We begin with a 70-residue minibinder, largely helical and rich in charged residues, for which the prediction finds no convincing way to sit on its target. That target is 4-carboxymuconolactone decarboxylase from Actinomycetes.

The target sequence: MTSGTDNGYLDGDQLRRDIMGDGWVDRSNSGSTDALAHFSQLAGLHAWNAFWARPGLELRIRSALTIGAMTAMEATDELSTHIQGSLRCGLLNPEEIREVLLHLIPYLGFLRVRQAIVVVNDILAEAEASGSASPGAN

The starting binder: SDDDEDEELEELLDPEQLEHMEKSVEELDELVKDVPKEEVKEVAKEFESSKFATFRLMAKKFKRNYPKYA

Predicted complex (target, then binder):
């Protein structure tokens, strides 16, 4: 796990794989067409190379911010992948993720946050049913 | 989507972030050179409507740099 406290930018390509997992990255790079896959790959890598890889903010804080943003946008699929990545890498634990979401209620309202809590619960239930120590592993 | 919002985002990018964007746009052109032009145009249009600002910005920059896909 690469820290974001260095004097320069981290390797965003490797950071993306470290957090999200190689399997997820490979699937994200595969689209329904060659053009779609290439756009998705490069647009995703820009977010990692230009923003996630920046020094000056810890990765766990960036993870919490991203989870909050995905909740606000109701981007449920992206929310699920970022929660799974956070848990896989140990950036945030389940209790912390729930507190992040509860903190958003005054700003986003109960119903939108409840939707995000369902996503967390589904991820944890899936992990327990499969016997995995961490959701999103492999 | 709002062109004003996307232009404001670009103004906030520092030189290193802009360099990453430019490099990505150049690599994208190389990667799609064997893809039919109409398909590239359609995908770029789809990304301009993305929920994610960086996807929109990349697509707009790509079309600006490579007008054959505009």
């Amino acid at each position: 796990m690469t820290s974001g406290t260095d004097n320069g930018y981290l390797d965003g390509d490797q950071l993306r794989r470290d957090i999200m997992g190689d399997g997820w990255v490979d699937r994200s790079n595969s689209g329904s067409t060659d053009a779609l896959a290439h756009f998705s790959q490069l647009a995703g890598l820009h977010a990692w190379n230009a923003f996630w890889a920046r020094p000056g903010l810890e990765l766990r804080i960036r993870s919490a911010l991203t989870i909050g943003a995905m909740t606000a946008m109701e981007a449920t699929d992206e929310l699920s992948t970022h929660i799974q990545g956070s848990l896989r890498c140990g950036l945030l634990n389940p209790e912390e993720i729930r507190e992040v979401l509860l903190h958003l209620i005054p700003y986003l309202g109960f119903l939108r946050v409840r939707q995000a809590i369902v996503v967390v619960n589904d991820i944890l239930a899936e992990a327990e049913a499969s016997g995995s120590a961490s959701p999103g592993a492999n | 989507s709002d062109d004003d919002e996307d232009e404001e985002l670009e103004e906030l990018l520092d030189p290193e972030q802009l360099e990453h964007m430019e490099k990505s746009v150049e690599e994208l052109d190389e990667l799609v050179k064997d893809v039919p032009k109409e398909e590239v145009k359609e995908v770029a249009k789809e990304f301009e409507s993305s929920k994610f600002a960086t996807f929109r910005l990349m697509a707009k920059k790509f079309k600006r740099n490579y007008p054959k896909y505009a």

Every structure here is computed, and the effect of each sequence change is judged from how a prediction rates the interface, with nothing measured. We compare each design with the best so far, which we call the incumbent. Substitutions are always in the binder.

## Design 1: L13N and S24P

For the L13N and S24P design, predicted affinity declines. Neither version settles on the target, so contacts cannot tell us why. A binder loop trades leucine for a polar amide, and helix 2 receives a proline, which tends to break helices. Either could contribute, and we keep neither.

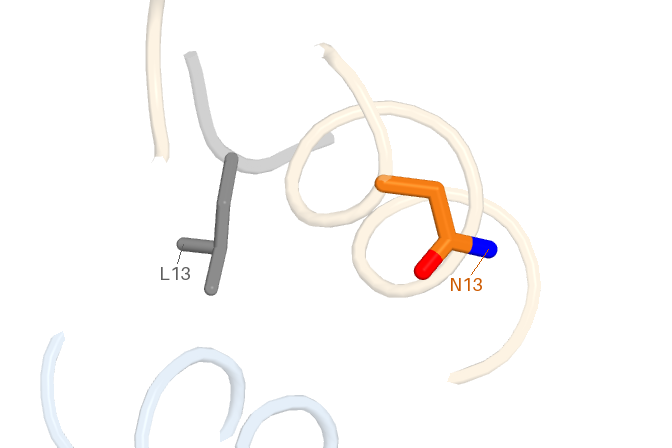
L13N, with the old binder laid onto the new pose, old side chain gray and new orange; target residues, blue in these close-ups, are too distant to appear here. Dashes in these pictures mark polar contacts in a single prediction; the text goes by what most predictions agree on, which may be fewer bonds.

## Design 2: F47N

So, F47N versus the incumbent: the variant is predicted to bind more weakly. An aromatic ring in binder helix 3 gives way to a small polar group that suits helices less well. We still have no reliable placement to interpret, and the phenylalanine stays.

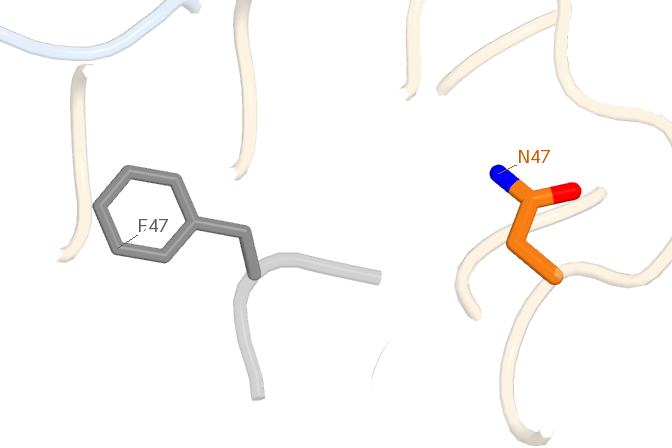
F47N, with the old binder laid onto the new pose and no target residue near enough to draw.

## Design 3: L28F

With L28F, predicted affinity probably stays level with the incumbent's. This enlarges a hydrophobic side chain in helix 2, but the binder's position remains uncertain, so the tie says little about what fits here. We keep the leucine.

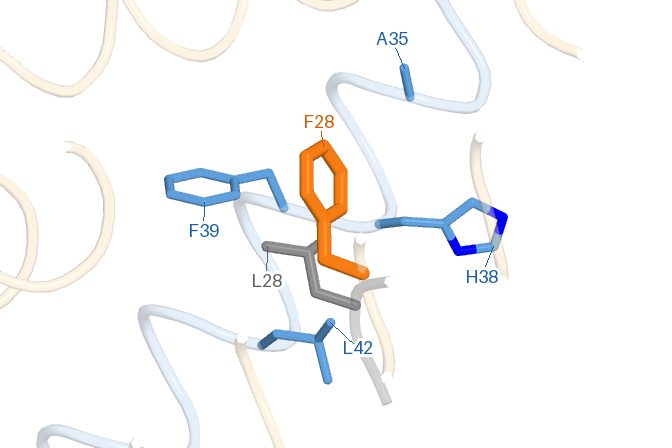
L28F with target A35, H38, F39 and L42.

## Design 4: H20I and S24Y

We check H20I and S24Y in silico, and they look like a large upgrade. For the first time the binder takes up a well-defined position. Its I20 rests against target N49 and A50, while its Y24, a turn further along helix 2, lies across target L42, L45 and H46 and hydrogen-bonds to N49.

Tyrosine seems well matched to this mixed surface, offering a ring to the leucines and a hydroxyl to a polar neighbor. The substitutions arrive together, so they share the credit, and both enter the new incumbent.

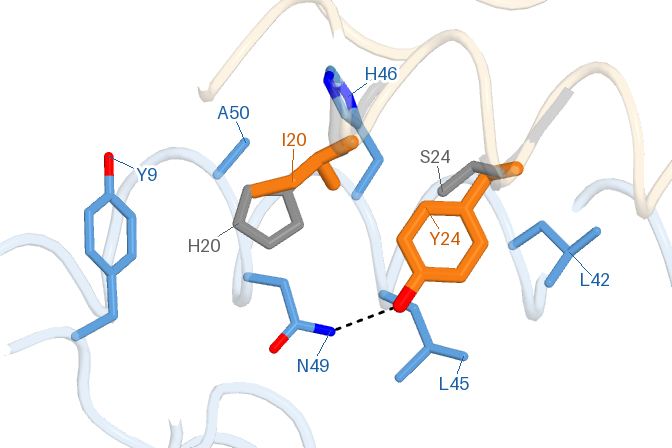
H20I and S24Y with target Y9, L42, L45, H46, N49 and A50.

## Design 5: L28M and F62A

For L28M with F62A, computed affinity falls sharply. In the incumbent, binder L28 nestles against target H38, F39 and L42, and binder F62 reaches the same F39 from helix 4. With a flexible methionine and a tiny alanine in their places, the defined pose disappears. Disturbing the hydrophobic cover around target F39 is a plausible cause, though we cannot apportion the blame. Both are discarded.

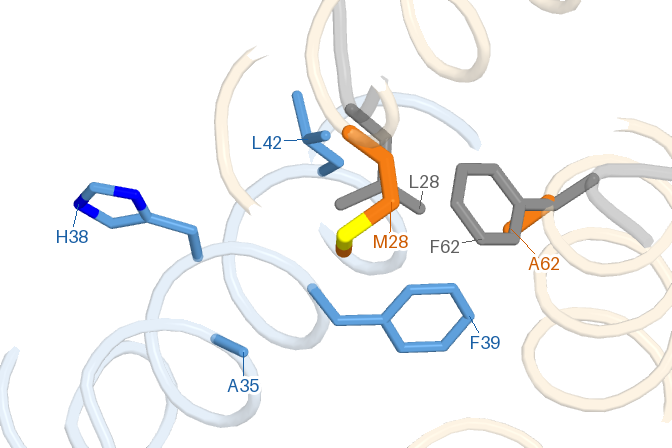
L28M and F62A with target A35, H38, F39 and L42.

## Design 6: F47W

Set F47W against the incumbent, and the variant is expected to bind more weakly. Tryptophan keeps the phenylalanine's contacts with target L36, F39 and S40 and extends to A43, but elsewhere binder E16 loses its hydrogen bond to target N7. Perhaps the larger ring nudges the binder out of place. Touching more of the target does not guarantee a better design, and F47 stays.

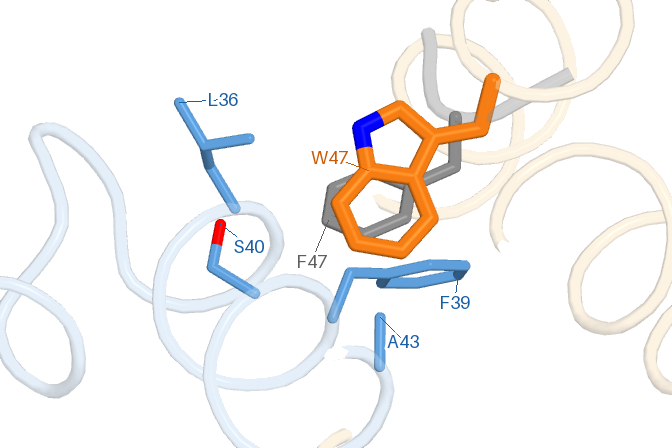
F47W with target L36, F39, S40 and A43.

## Design 7: E16Q, A44I and F55H

With E16Q, A44I and F55H together, predicted affinity probably rises above the incumbent's. Binder Q16, now uncharged, stays against target Y9 but lacks the glutamate's hydrogen bond to N7. Binder I44 presents a larger hydrophobic group to target F39, which alanine already touched. Binder H55 only grazes target A43, where phenylalanine made fuller contact, and binder F47 lets go of target L36.

These contacts do not readily explain a gain. We carry all three substitutions forward without knowing which helps.

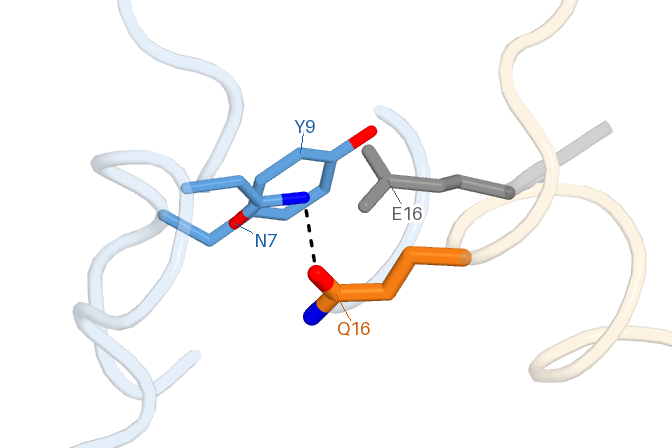
E16Q with target N7 and Y9.

## Design 8: H55F

Run H55F through the prediction, and it looks like a wash. Restoring phenylalanine in helix 4 restores the fuller contact with target A43, to no clear benefit. That suggests the histidine was not what lifted the previous design. The incumbent keeps H55.

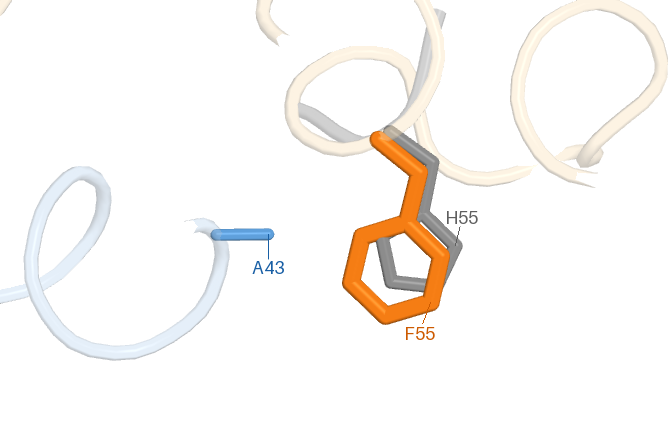
H55F with target A43.

## Design 9: M58F

For the M58F design, modelled affinity improves. Methionine in binder helix 4 touches target L42 and A43; phenylalanine holds both and also reaches H46. Meanwhile, binder Y24 settles against target N49, its hydrogen-bond partner. A broad, rigid ring probably fills this space beside the target helix better than a flexible chain does. F58 joins the incumbent.

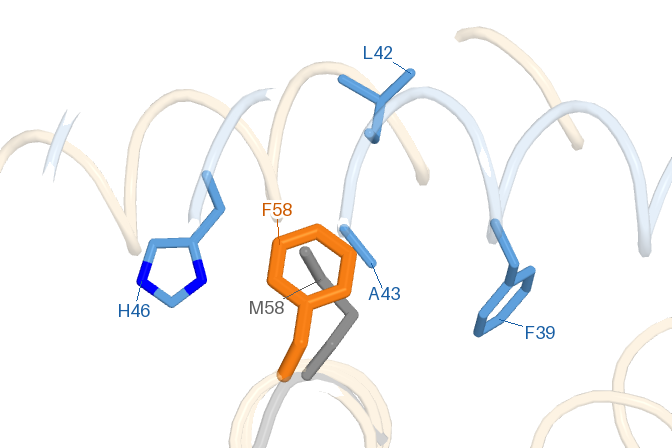
M58F with target F39, L42, A43 and H46.

## Design 10: E39S and F47H

How do E39S and F47H compare with the incumbent? The pair is predicted to weaken binding. Binder E39 hydrogen-bonds to target T33 and to the backbone of D34 and A35, at the start of a helix, where a carboxylate is typically welcome. The shorter serine merely brushes A35.

Binder H47 retains target F39 but loses A43, and binder V40 comes away from that same F39. Polar and hydrophobic contacts suffer together, so we cannot single out a cause, and we keep neither substitution.

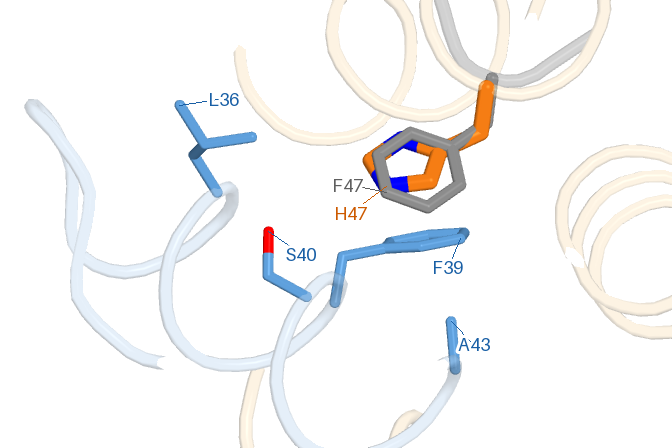
F47H with target L36, F39, S40 and A43.

## Design 11: I44T

The computed affinity of I44T probably remains level with the incumbent's. Threonine, branched like isoleucine but smaller and more polar, still touches target F39. Its neighbors adjust: binder V40 leaves that ring, binder F58 and A59 meet it, and binder F47 regains target L36. The position appears tolerant, and I44 stays.

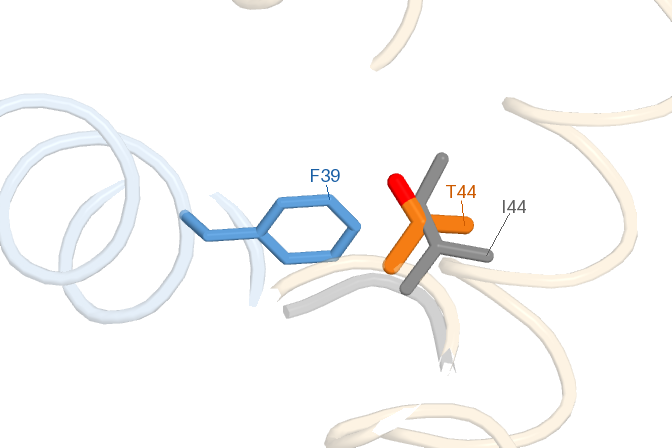
I44T with target F39.

## Design 12: I20Y

Tested in silico, I20Y looks like a downgrade. Tyrosine touches target Y9, N49 and A50, just as isoleucine does, so the visible cost lies elsewhere. Binder Y24 no longer lies snugly against target N49, and binder E39 loses its hydrogen bond to the backbone of target A35. The extra bulk may shift how the binder seats. We retain I20.

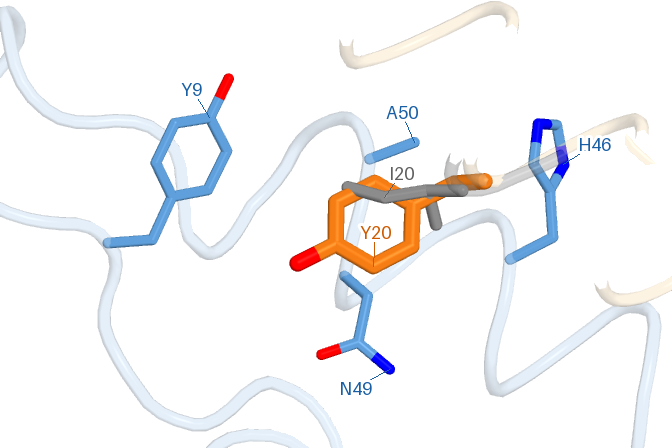
I20Y with target Y9, H46, N49 and A50.

## Design 13: I20L and Y24A

For I20L with Y24A, predicted affinity drops steeply. Binder L20 preserves isoleucine's contacts with target Y9, N49 and A50. Binder A24, however, makes only glancing contact with target L42, giving up L45, H46 and N49, hydrogen bond included. Binder L31 also parts from target L42. The missing ring is the likelier culprit, although this pair cannot prove it. The incumbent stands.

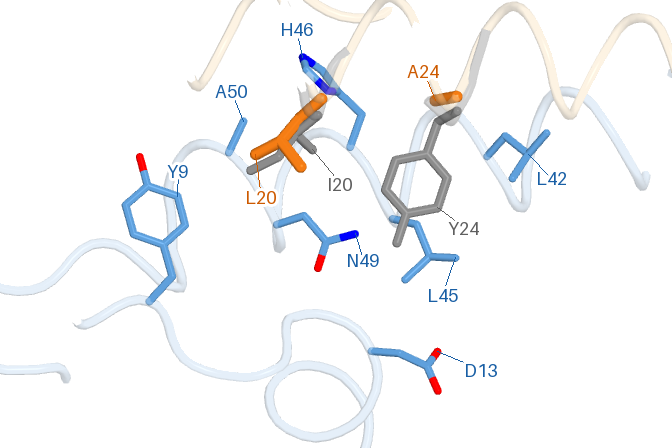
I20L and Y24A with target Y9, D13, L42, L45, H46, N49 and A50.

## Design 14: M21V and Y24K

Now M21V and Y24K versus the incumbent: the variant is expected to bind far more weakly, and its placement becomes uncertain. In the incumbent, binder M21 and Y24 both lean on target H46. Valine has less reach than methionine, and lysine brings a flexible, charged chain to a partly hydrophobic patch. Either could unseat helix 2, and both are dropped.

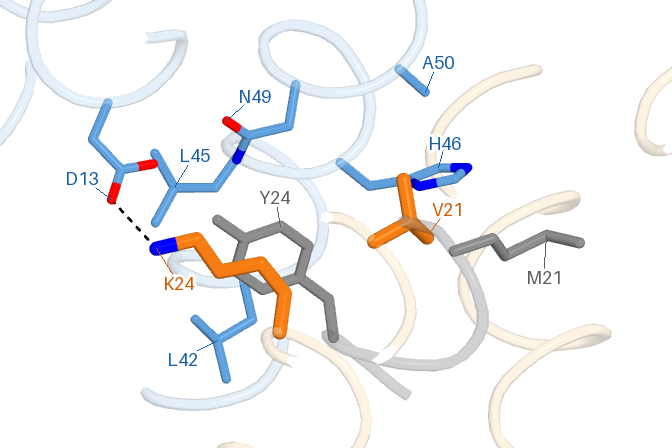
M21V and Y24K with target D13, L42, L45, H46, N49 and A50.

## Design 15: Y24S

With Y24S, modelled affinity probably sinks far below the incumbent's. Serine just skims target L42 and H46 and makes no hydrogen bond to N49. Farther away, binder E39 loses its hydrogen bond to target T33 and its snug fit against A35.

This reversion isolates the tyrosine: even with I20 in place, a hydroxyl on a short side chain is no substitute. Together with the alanine and lysine designs, it suggests that the ring's reach and flat surface anchor the binder. Y24 stays.

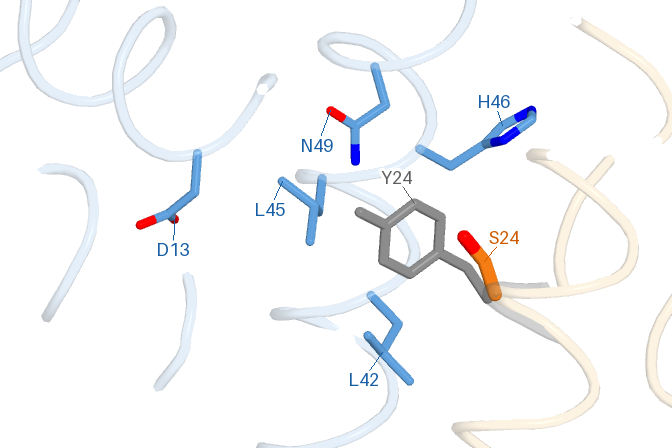
Y24S with target D13, L42, L45, H46 and N49.

## Design 16: L28W

We put L28W to the prediction, and it looks like a major downgrade. Tryptophan keeps leucine's contacts with target H38, F39 and L42 and even adds a hydrogen bond to the backbone of A35.

Around it, though, the interface rearranges. Binder Y24 eases off target N49, binder L31 leaves target L42, and binder V32 moves from target H38 to A35. Binder F47 and F58 pick up target L36 and F39, respectively, which evidently does not compensate. The indole may be too large for the seated helix; our earlier tie with phenylalanine had no settled interface to disturb. We keep L28.

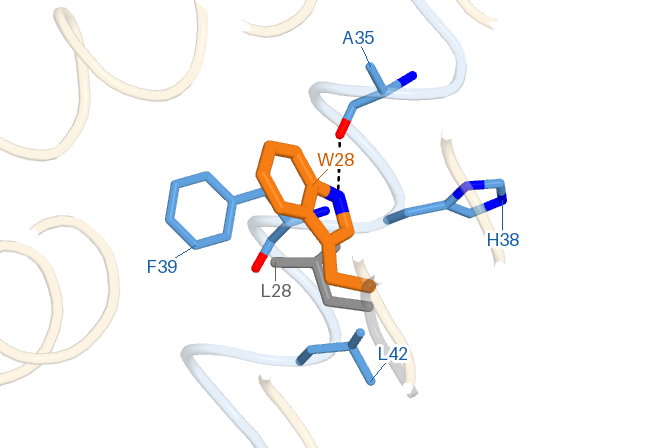
L28W with target A35, H38, F39 and L42.

## Design 17: T54I

For the T54I design, predicted affinity holds steady. Threonine in binder helix 4 touches target F51, and isoleucine extends that contact to target H46 and A47. The contacts do not reveal why the added hydrophobic surface earns nothing, and the threonine remains.

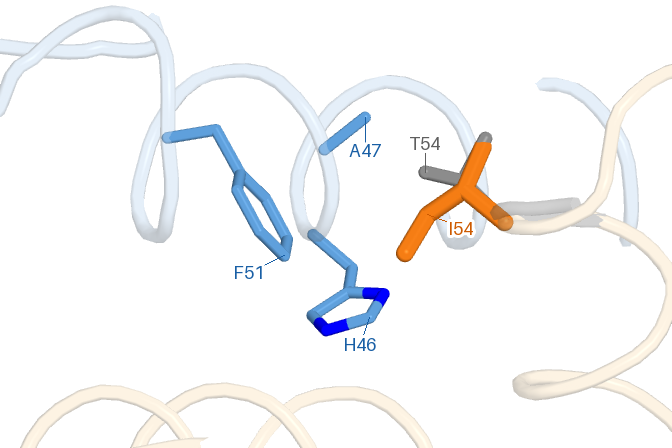
T54I with target H46, A47 and F51.

## Design 18: H55F

So, H55F versus the present incumbent: the variant is predicted to bind more tightly. Phenylalanine again turns a light touch on target A43 into a close fit, and this time binder K51 also forms a salt bridge with target E78.

The same substitution was neutral in design 8, and the only sequence difference since then is M58F. With rings about a helical turn apart, the binder may seat helix 4 and its preceding loop better. We adopt F55.

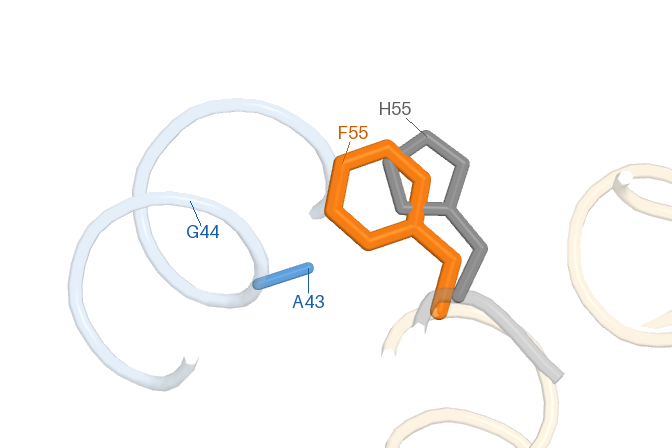
H55F with target A43 and G44.

## What this target wants

Design 18 is the best overall, with a confidently modelled interface and predicted binding far better than at the start. It carries E16Q, H20I, S24Y, A44I and M58F, with position 55 back at its original phenylalanine.

The final binder: SDDDEDEELEELLDPQQLEIMEKYVEELDELVKDVPKEEVKEVIKEFESSKFATFRLFAKKFKRNYPKYA

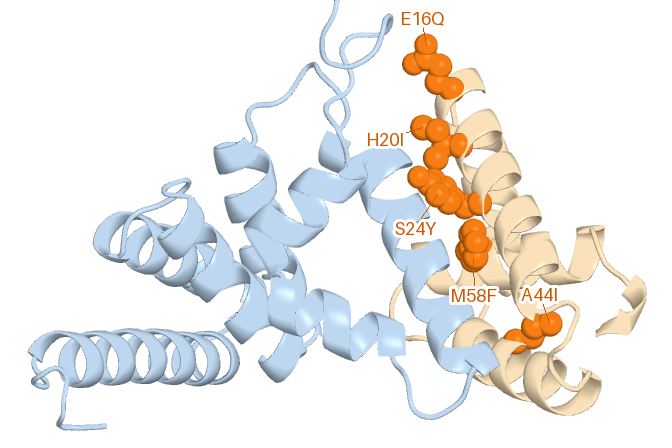
The whole final complex, with the target pale blue, the binder pale orange and side chains that differ from the start as orange spheres.

The predictions favor a binder that covers the target's helical stretch from A35 to A50 with well-fitted hydrophobic side chains. The clearest preference is for tyrosine at binder position 24, lying over target L45 and H46 and hydrogen-bonding to N49. On either side, they favor moderately sized aliphatic residues: binder I20 against target N49 and A50, and binder L28 against target H38, F39 and L42.

From the other helices, they favor phenylalanine at binder positions 47, 55 and 58, gathered around target A43. Binder F62 helps enclose target F39, though it was never changed alone. Polar contacts border this core, with binder E39 at the start of the target helix, binder K51 paired with target E78, and binder D14 with target R54; their individual worth remains untested. Binder positions 44 and 54 accept either threonine or isoleucine.

The predictions argue against small or charged replacements for binder Y24, and against extra bulk in the form of tyrosine at 20 or tryptophan at 28 or 47. Above all, they favor side chains that fill their own space while leaving their neighbors' contacts intact.